Reading a minibinder interface, one candidate at a time

The surface in question is a stretch of helices and neighbouring loops where nonpolar side chains lie among acidic ones. It belongs to a protein annotated as a CheY-like chemotaxis protein/DNA-binding XRE family transcriptional regulator, and a 68-residue minibinder covers it with two helices.

Target sequence: MLSAAELVARIRVATGDTQEGLARRLGVSYPTINSWERGRSEPHQSRRRELAEFAASLGITEELKVLVIDDDPVTAELVRAAATDVDASVVVDSALDGWEGLIKCGSMHPQVIFLDVMMPGIDGLEVARRLPQVDGLGDVQIIFVTASQSLDVLARTAEAGNAVILKPLELDALATVMSRALRGEQVA

Starting binder: SKEELKKLEKKYNKAYESYEKLAAEYEEKAKNGDEDENLKKQVEHLAEKLFKLIEKMRKLRKEIKAAQ

A model of the two together, with the target as the first chain:
Amino acid sequence: MLSAAELVARIRVATGDTQEGLARRLGVSYPTINSWERGRSEPHQSRRRELAEFAASLGITEELKVLVIDDDPVTAELVRAAATDVDASVVVDSALDGWEGLIKCGSMHPQVIFLDVMMPGIDGLEVARRLPQVDGLGDVQIIFVTASQSLDVLARTAEAGNAVILKPLELDALATVMSRALRGEQVA
Amino acid sequence: SKEELKKLEKKYNKAYESYEKLAAEYEEKAKNGDEDENLKKQVEHLAEKLFKLIEKMRKLRKEIKAAQ
Repeated sequence: MLSAAELVARIRVATGDTQEGLARRLGVSYPTINSWERGRSEPHQSRRRELAEFAASLGITEELKVLVIDDDPVTAELVRAAATDVDASVVVDSALDGWEGLIKCGSMHPQVIFLDVMMPGIDGLEVARRLPQVDGLGDVQIIFVTASQSLDVLARTAEAGNAVILKPLELDALATVMSRALRGEQVA
Repeated sequence: SKEELKKLEKKYNKAYESYEKLAAEYEEKAKNGDEDENLKKQVEHLAEKLFKLIEKMRKLRKEIKAAQ
């Protein structure tokens, strides 16, 4: 997925618009366009989608990005398989630990993260706590995955307020949750 | 058919339980300095079986959707 800064820049090249011209075209203020292009802010999901749709009409393609953070490689394969049912533009990447996952969030800027709760080293709840500190990430949706139904694990994930899915994962459930999250719907 | 898919899903779930158990056992031994090579190979073989089952399920789901 391109950042709002990169989308705006590519759109302006394609149309020849100034920032002011593009602001008029999109029905937003000039300071808003400037802030997006300089990387100082990100549009909300609905405005982000409108920007991406306009870019697509100009031939500027964009990938829908999903990251799997799980030390179990089978999780990533199942998510990749589910993604083929969701949208051809979905790109899935994976990280085998929480630190690698945080690094990839900063470079990939995923829209959806499937996040294992129980990992050695930094666990999934700690990763989720650190995600707001990642520059340029925007409104990412985190979906916890876990093999555990223990009351302690469920209580800790409930405090985080994100959706939780139990392993073993089912392709239909994954595709449904992934599709809803990529559309900006709240997955509970 | 949807019935075939349910059978594959049950087979996947059962294999996943075995895989998870052996993977956890290997990780515990490795944490204690015992890198049991035979157990590692068993875990790798189960992972490969799971990858094949995932692909079969994916293909069957596509066929079912195409028929609708």

On the target, Pro73, Val74, Glu77, Leu78, Ala81, Thr84 and Asp85 run along a helical stretch, with Asp71 and Asp72 in the loop before it. A second loop, Lys167 to Glu170, leads into helical Leu171 and Asp172. Every structure and every verdict on binding here is computed, and none is measured. Each candidate is made from the best design so far, the incumbent, and judged against it. All mutations are in the binder.

1. What happens when Y12F takes the hydroxyl off a ring in the first helix? The candidate is predicted to bind more tightly and becomes the incumbent. Tyr12 rests against the target's Leu78, and Phe12 keeps that contact while also reaching Val74, although the latter contact comes and goes in later models. Neither target side chain can hydrogen-bond to a hydroxyl, so a purely nonpolar ring is probably the better match.

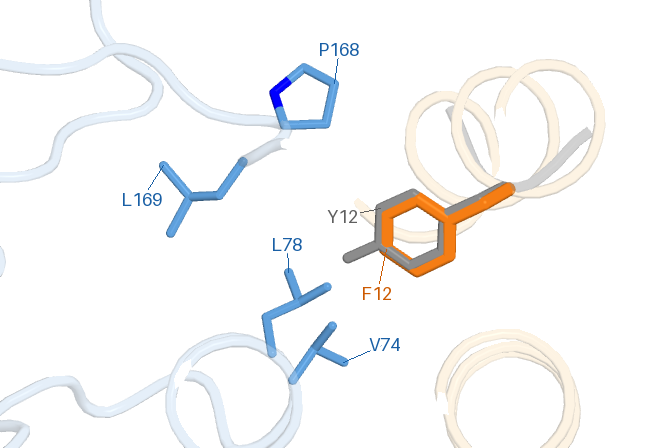
Y12F near Val74, Leu78, Pro168 and Leu169, with the old side chain in gray, the new one in orange and the target's residues in blue. Throughout, dashed lines are the polar contacts of just the one model drawn; the text counts only contacts that most of the models share.

2. How does F51I/K62Q, a pair of mutations in the second helix, compare? The modelled interface improves, and both are carried forward. Phe51 spreads over the target's Pro73, Val74 and Glu77, whereas the smaller Ile51 meets only Glu77. Lys62 has no stable partner, and Gln62 merely grazes Thr84. Meanwhile the binder's Tyr16 gives up its hydrogen bond to Asp72 and its contact with Lys167, and settles against Leu78 and Leu169. That more nonpolar seat may explain the gain, but this candidate alone cannot divide the credit between the mutations.

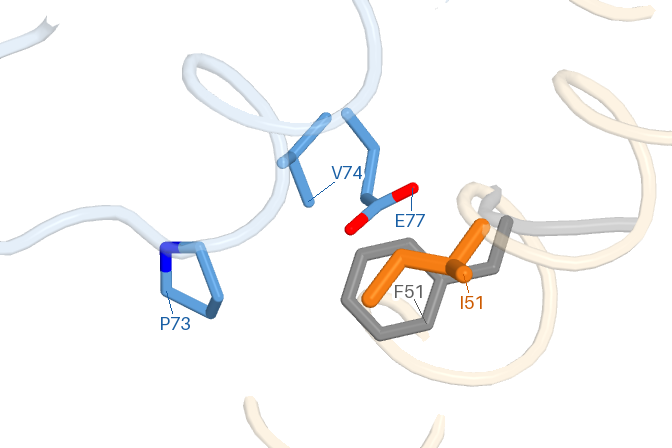
F51I beside the target's Pro73, Val74 and Glu77.

3. Does E17D, which shortens an acidic side chain in the first helix, make a difference? It is predicted to be neutral, and the incumbent stays. Glu17 lies against the target's Pro168, and Asp17 makes no lasting contact. The binder's Tyr16 also slips off Leu78 and Leu169 while Phe12 picks up Val74. The contact with Pro168 seems dispensable, and we see that contacts can shuffle without changing the verdict.

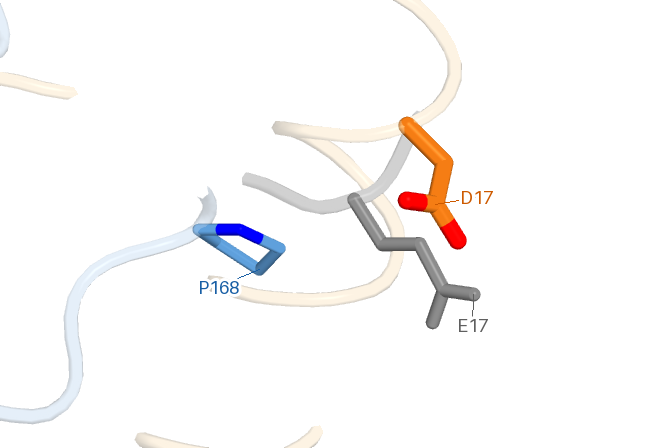
E17D with the target's Pro168.

4. What about Y16E, an acid in place of a ring in the first helix? This candidate scores below the incumbent. Tyr16 spans the target's Val74, Leu78, Pro168 and Leu169, bridging the helix and the facing loop. Glu16 holds the loop residues and adds a hydrogen bond to the backbone of Leu169, but lets go of Val74 and Leu78. Farther off, the binder's Lys65 loses its bond to the backbone of Asp85. The new hydrogen bond apparently cannot repay the lost coverage.

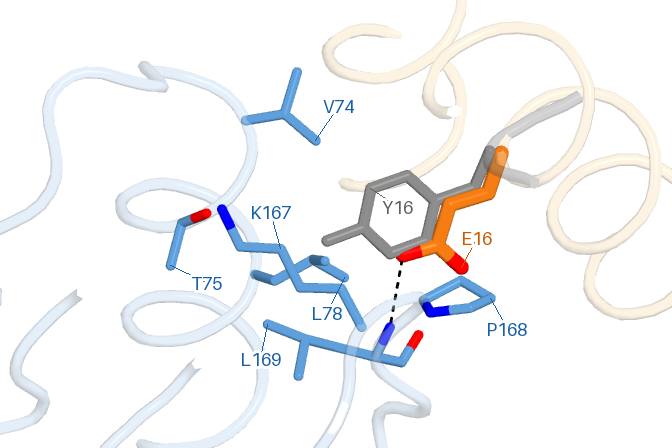
Y16E among the target's Val74, Leu78, Pro168 and Leu169.

5. And if F12H exchanges one aromatic ring for another? The modelled interface deteriorates sharply. Phe12 sits firmly against the target's Leu78, which His12 only brushes. Histidine is smaller and carries polar nitrogens that a leucine cannot satisfy. With phenylalanine also ahead of tyrosine, the likely lesson is that position 12 needs a nonpolar ring, and being aromatic is not enough.

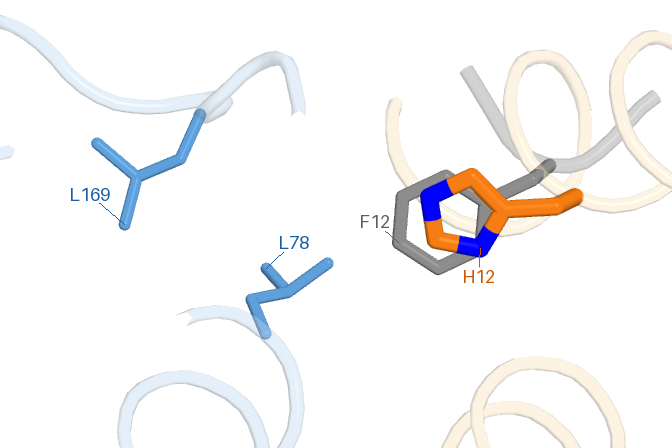
F12H next to the target's Leu78 and Leu169.

6. Where does N13K/I54L, with a mutation in each helix, leave us? The pair is predicted to impair binding severely. In the incumbent, Asn13 only skims the target's Glu170, while Ile54 nestles against Glu77 and Leu78. A lysine near a glutamate might look attractive, but the candidate cannot be placed reliably on the target, so there are no new contacts to read. Either mutation could be responsible.

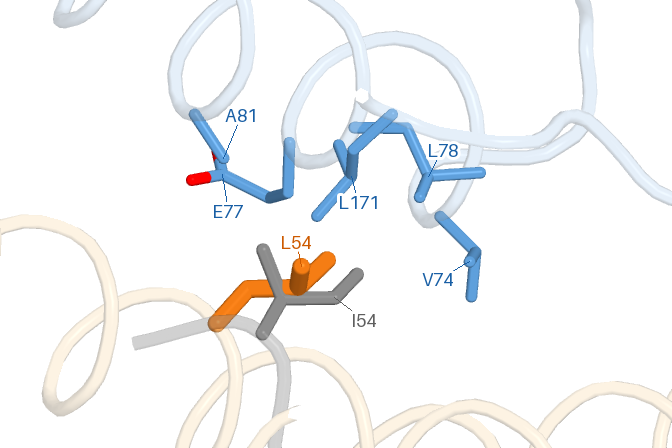
The I54L mutation of this pair, with the target's Glu77, Leu78 and Ala81.

7. What does I54L do by itself? It is predicted to bind far more weakly, again with no trustworthy placement. This mutation is therefore enough to cause such a loss, and the effect of N13K remains unknown. Leucine has the same atoms as isoleucine but branches one carbon farther from the backbone. The fit against the target's Glu77 and Leu78 probably depends on that exact shape.

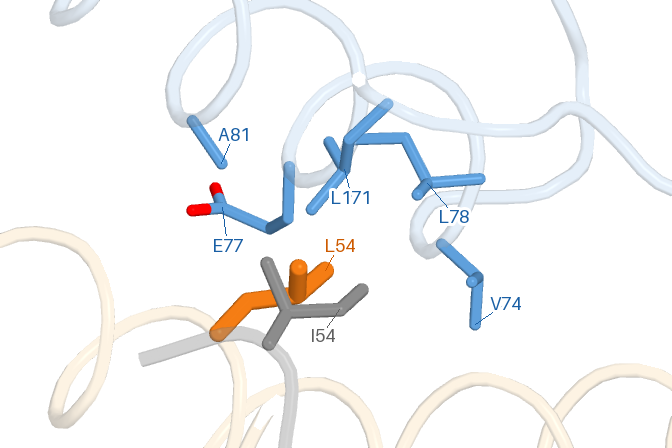
I54L alone, with the target's Val74, Glu77, Leu78, Ala81 and Leu171.

8. How does K65F fare, near the end of the second helix? The mutation is predicted to be deleterious. Lys65 donates a hydrogen bond to the backbone of the target's Asp85. The phenylalanine ring has no donor and finds no steady contact in exchange, so the binder presumably loses a polar tether at this end of the site.

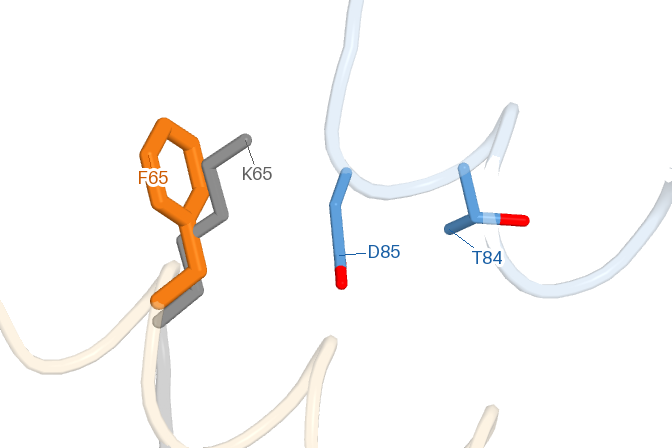
K65F near the target's Thr84 and Asp85.

9. What follows from M57R, which adds a positive charge to the second helix? The candidate scores far below the incumbent. Met57 leans on the target's Leu171, and with arginine there the prediction no longer settles on a convincing complex. Although Asp85 and Asp172 are in the neighbourhood, the residue's direct partner is nonpolar. A plausible reading is that the charge lands where it is hard to accommodate.

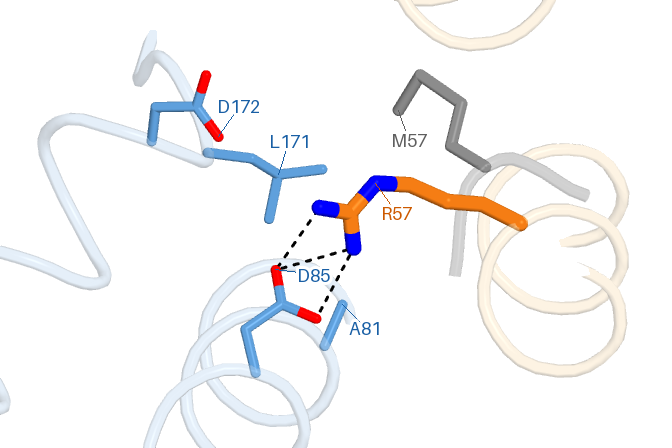
M57R with the target's Ala81, Asp85, Leu171 and Asp172.

10. What does Y16L, an aliphatic side chain in place of the ring, bring? Predicted binding is much weaker. Tyr16 reaches from the target's Val74 and Leu78 across to Pro168 and Leu169, whereas the leucine variant has no dependable docked arrangement. Since glutamate also falls short, the ring's length and breadth probably matter more than hydrophobicity alone. Why leucine does worse than glutamate cannot be read from the contacts.

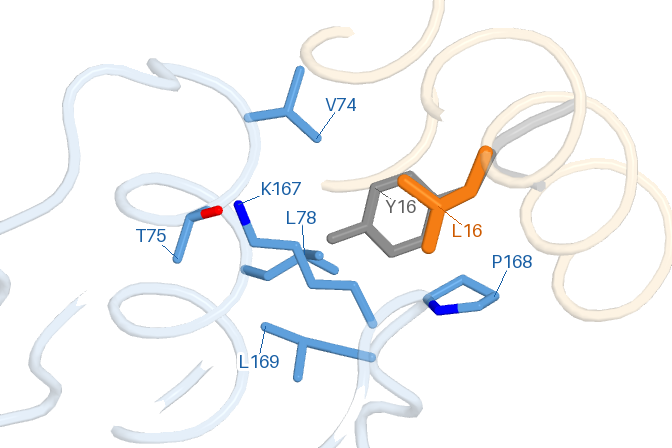
Y16L laid onto the incumbent's pose, with the target's Val74, Leu78, Pro168 and Leu169.

11. Suppose I51R/R61M adds one arginine to the second helix and removes another: what then? The modelled interface deteriorates greatly, and the binder's position becomes uncertain. In the incumbent, Ile51 contacts the target's Glu77, and Arg61 forms salt bridges with Asp85 and Asp172 while lying against Leu171. Methionine cannot make those bridges, which makes R61M a natural suspect. Neither mutation is tested alone, however, so I51R may bear some or all of the blame.

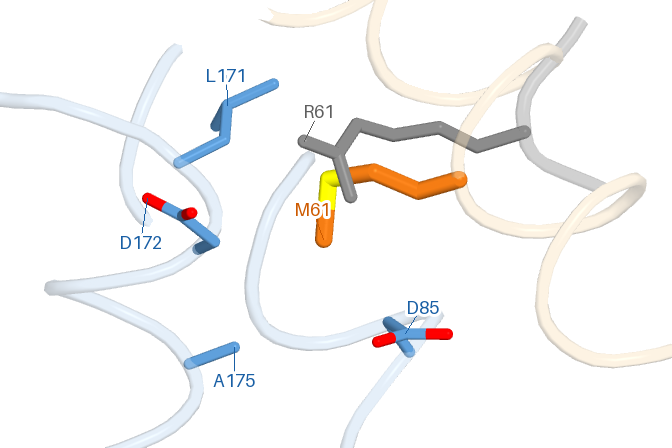
The R61M mutation of this pair, with the target's Asp85, Leu171, Asp172 and Ala175.

12. How do two new rings in the second helix, L50H/R58Y, perform? Together they are predicted to be strongly deleterious. Leu50 covers the target's Val74 and Arg58 lies across Ala81 and Thr84, but the candidate yields no credible complex to compare. Histidine may be too polar for the valine, or tyrosine too bulky for its place, and the pair cannot tell us which.

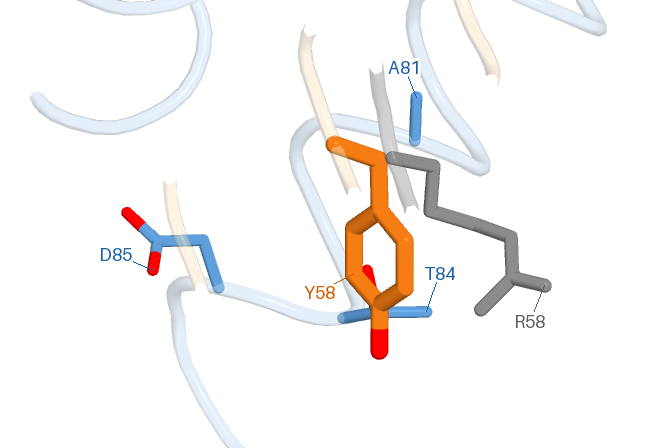
The R58Y mutation of this pair, with the target's Ala81, Thr84 and Asp85.

13. What does R58L do on its own? It is predicted to improve binding, and the candidate takes over as incumbent. Leu58 keeps the arginine's contacts with the target's Ala81 and Thr84 and extends to Asp85. The binder's Lys65 gains a salt bridge to Asp85 and Arg61 closes against Asp172, though Met57 leaves Leu171. Arg58 makes no salt bridge here, so a compact nonpolar residue may do its packing job more cheaply while leaving Asp85 more available to Lys65.

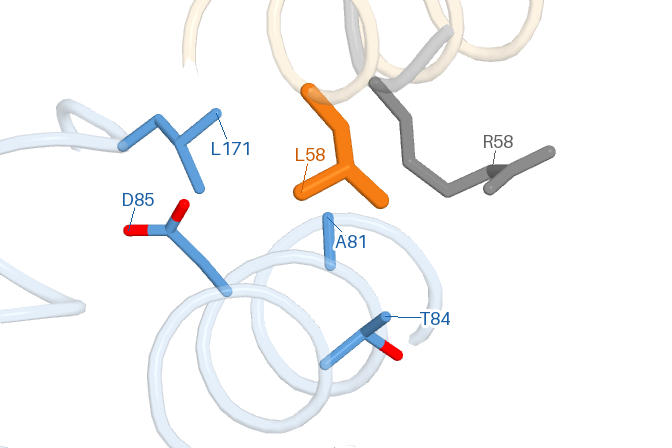
R58L with the target's Ala81, Thr84, Asp85 and Leu171.

14. What comes of reversing a charge in the first helix with E27K? The candidate scores about level with the incumbent, and the mutation is not kept. Glu27 sits close to the like charge of the target's Asp71, and Lys27 turns that pairing into a salt bridge. On paper this is a gain, but such a pair at the edge of the site may be too well screened by water to count for much.

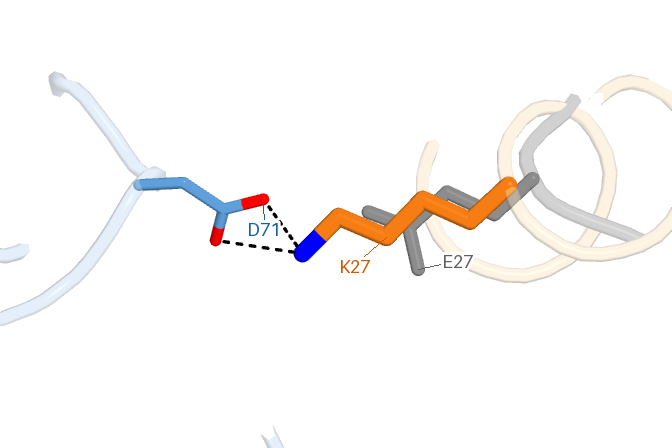
E27K opposite the target's Asp71.

15. What if L50A/I51F shrinks one residue of the second helix and enlarges its neighbour? The result is predicted to bind far more weakly. Ala50 still touches the target's Val74, though with much less side chain than leucine offers. Phe51 adds Pro73 and Val74 to the Glu77 contact of Ile51. The binder's Tyr16 regains its hydrogen bond to Asp72 and leaves Leu78. The contacts look plentiful, so their number is evidently a poor guide.

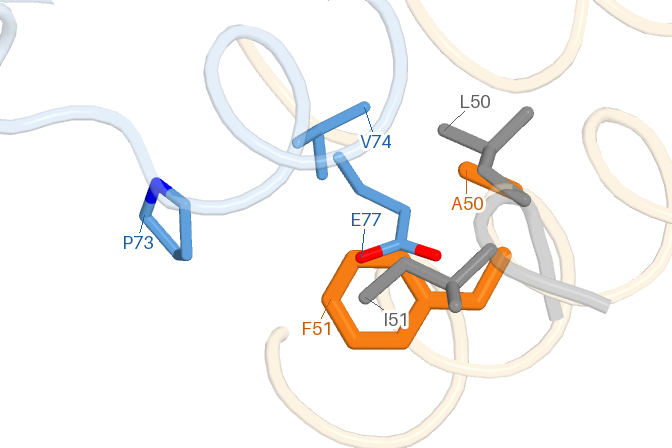
L50A/I51F beside the target's Pro73, Val74 and Glu77.

16. How does I51F behave with Leu50 left in place? It scores below the incumbent, though by less than the double mutant. Phe51 again covers the target's Pro73, Val74 and Glu77, and Tyr16 again trades Leu78 for the bond to Asp72. The larger ring may hold the binder in a slightly less favourable seat, which supports a role for F51I in the second candidate's gain. The further drop with L50A suggests that leucine's bulk over Val74 matters too.

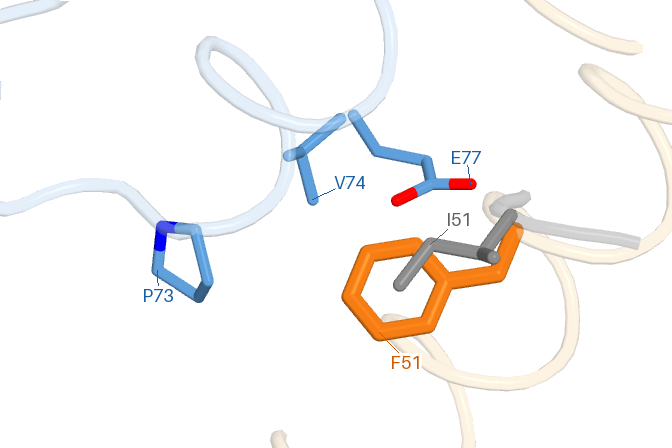
I51F alone, beside the target's Pro73, Val74 and Glu77.

17. What is the effect of K65H, which puts a polar ring near the end of the second helix? It is predicted to impair binding heavily. Lys65 now holds the target's Asp85 through both a backbone hydrogen bond and a salt bridge, while His65 makes only glancing contact. Histidine is shorter and mostly uncharged at neutral pH. Taken with the phenylalanine result, this points to a need for lysine's reach and charged tip.

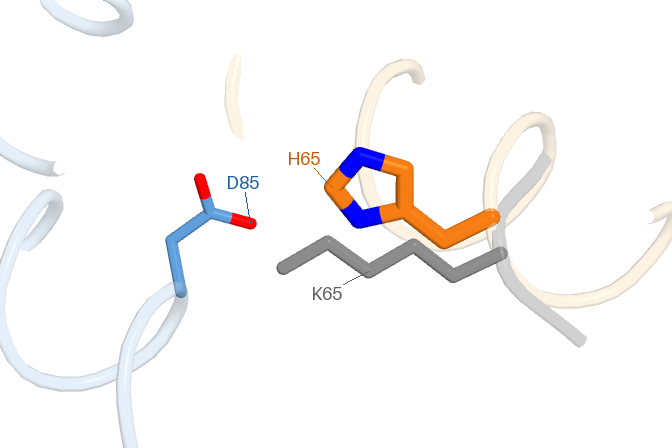
K65H with the target's Asp85.

The best design is the thirteenth candidate, carrying Y12F/F51I/R58L/K62Q. It scores far above the starting binder, and its interface is predicted with confidence.

Final binder: SKEELKKLEKKFNKAYESYEKLAAEYEEKAKNGDEDENLKKQVEHLAEKLIKLIEKMLKLRQEIKAAQ

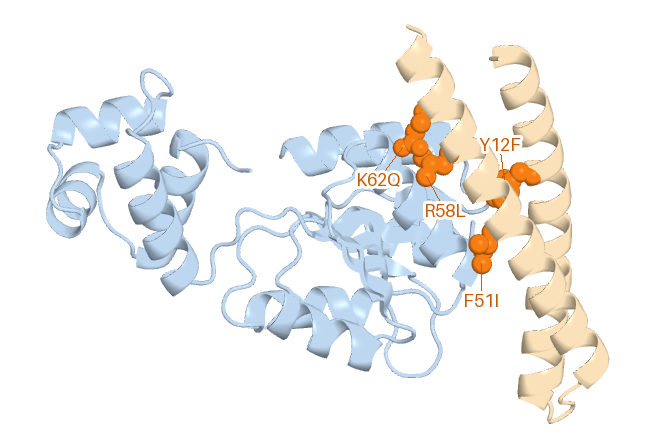
The whole final complex, with the target in pale blue, the binder in pale orange and the side chains that differ from the start as orange spheres.

What, then, does this target want? The predictions favor a closely fitted nonpolar centre. On the binder's first helix, that means Phe12 on the target's Leu78 and the broad ring of Tyr16 linking Val74 and Leu78 to Pro168 and Leu169. On the second, it means Leu50 over Val74, Ile51 at Glu77, Ile54 against Glu77 and Leu78, and Leu58 across Ala81 and Thr84.

Around that centre, the favored design answers the target's acids with polar side chains. Lys65 holds Asp85, Arg61 bridges Asp85 and Asp172, and Tyr19 hydrogen-bonds to Asp72, although Arg61 is never changed alone and Tyr19 is never changed at all. The predictions argue against polar rings at binder position 12, smaller residues at 16 or 50, phenylalanine at 51, leucine at 54, arginine at 57 and rings at 65. Positions 17 and 27 appear tolerant of the changes tried, and an added salt bridge to Asp71 brings no predicted gain.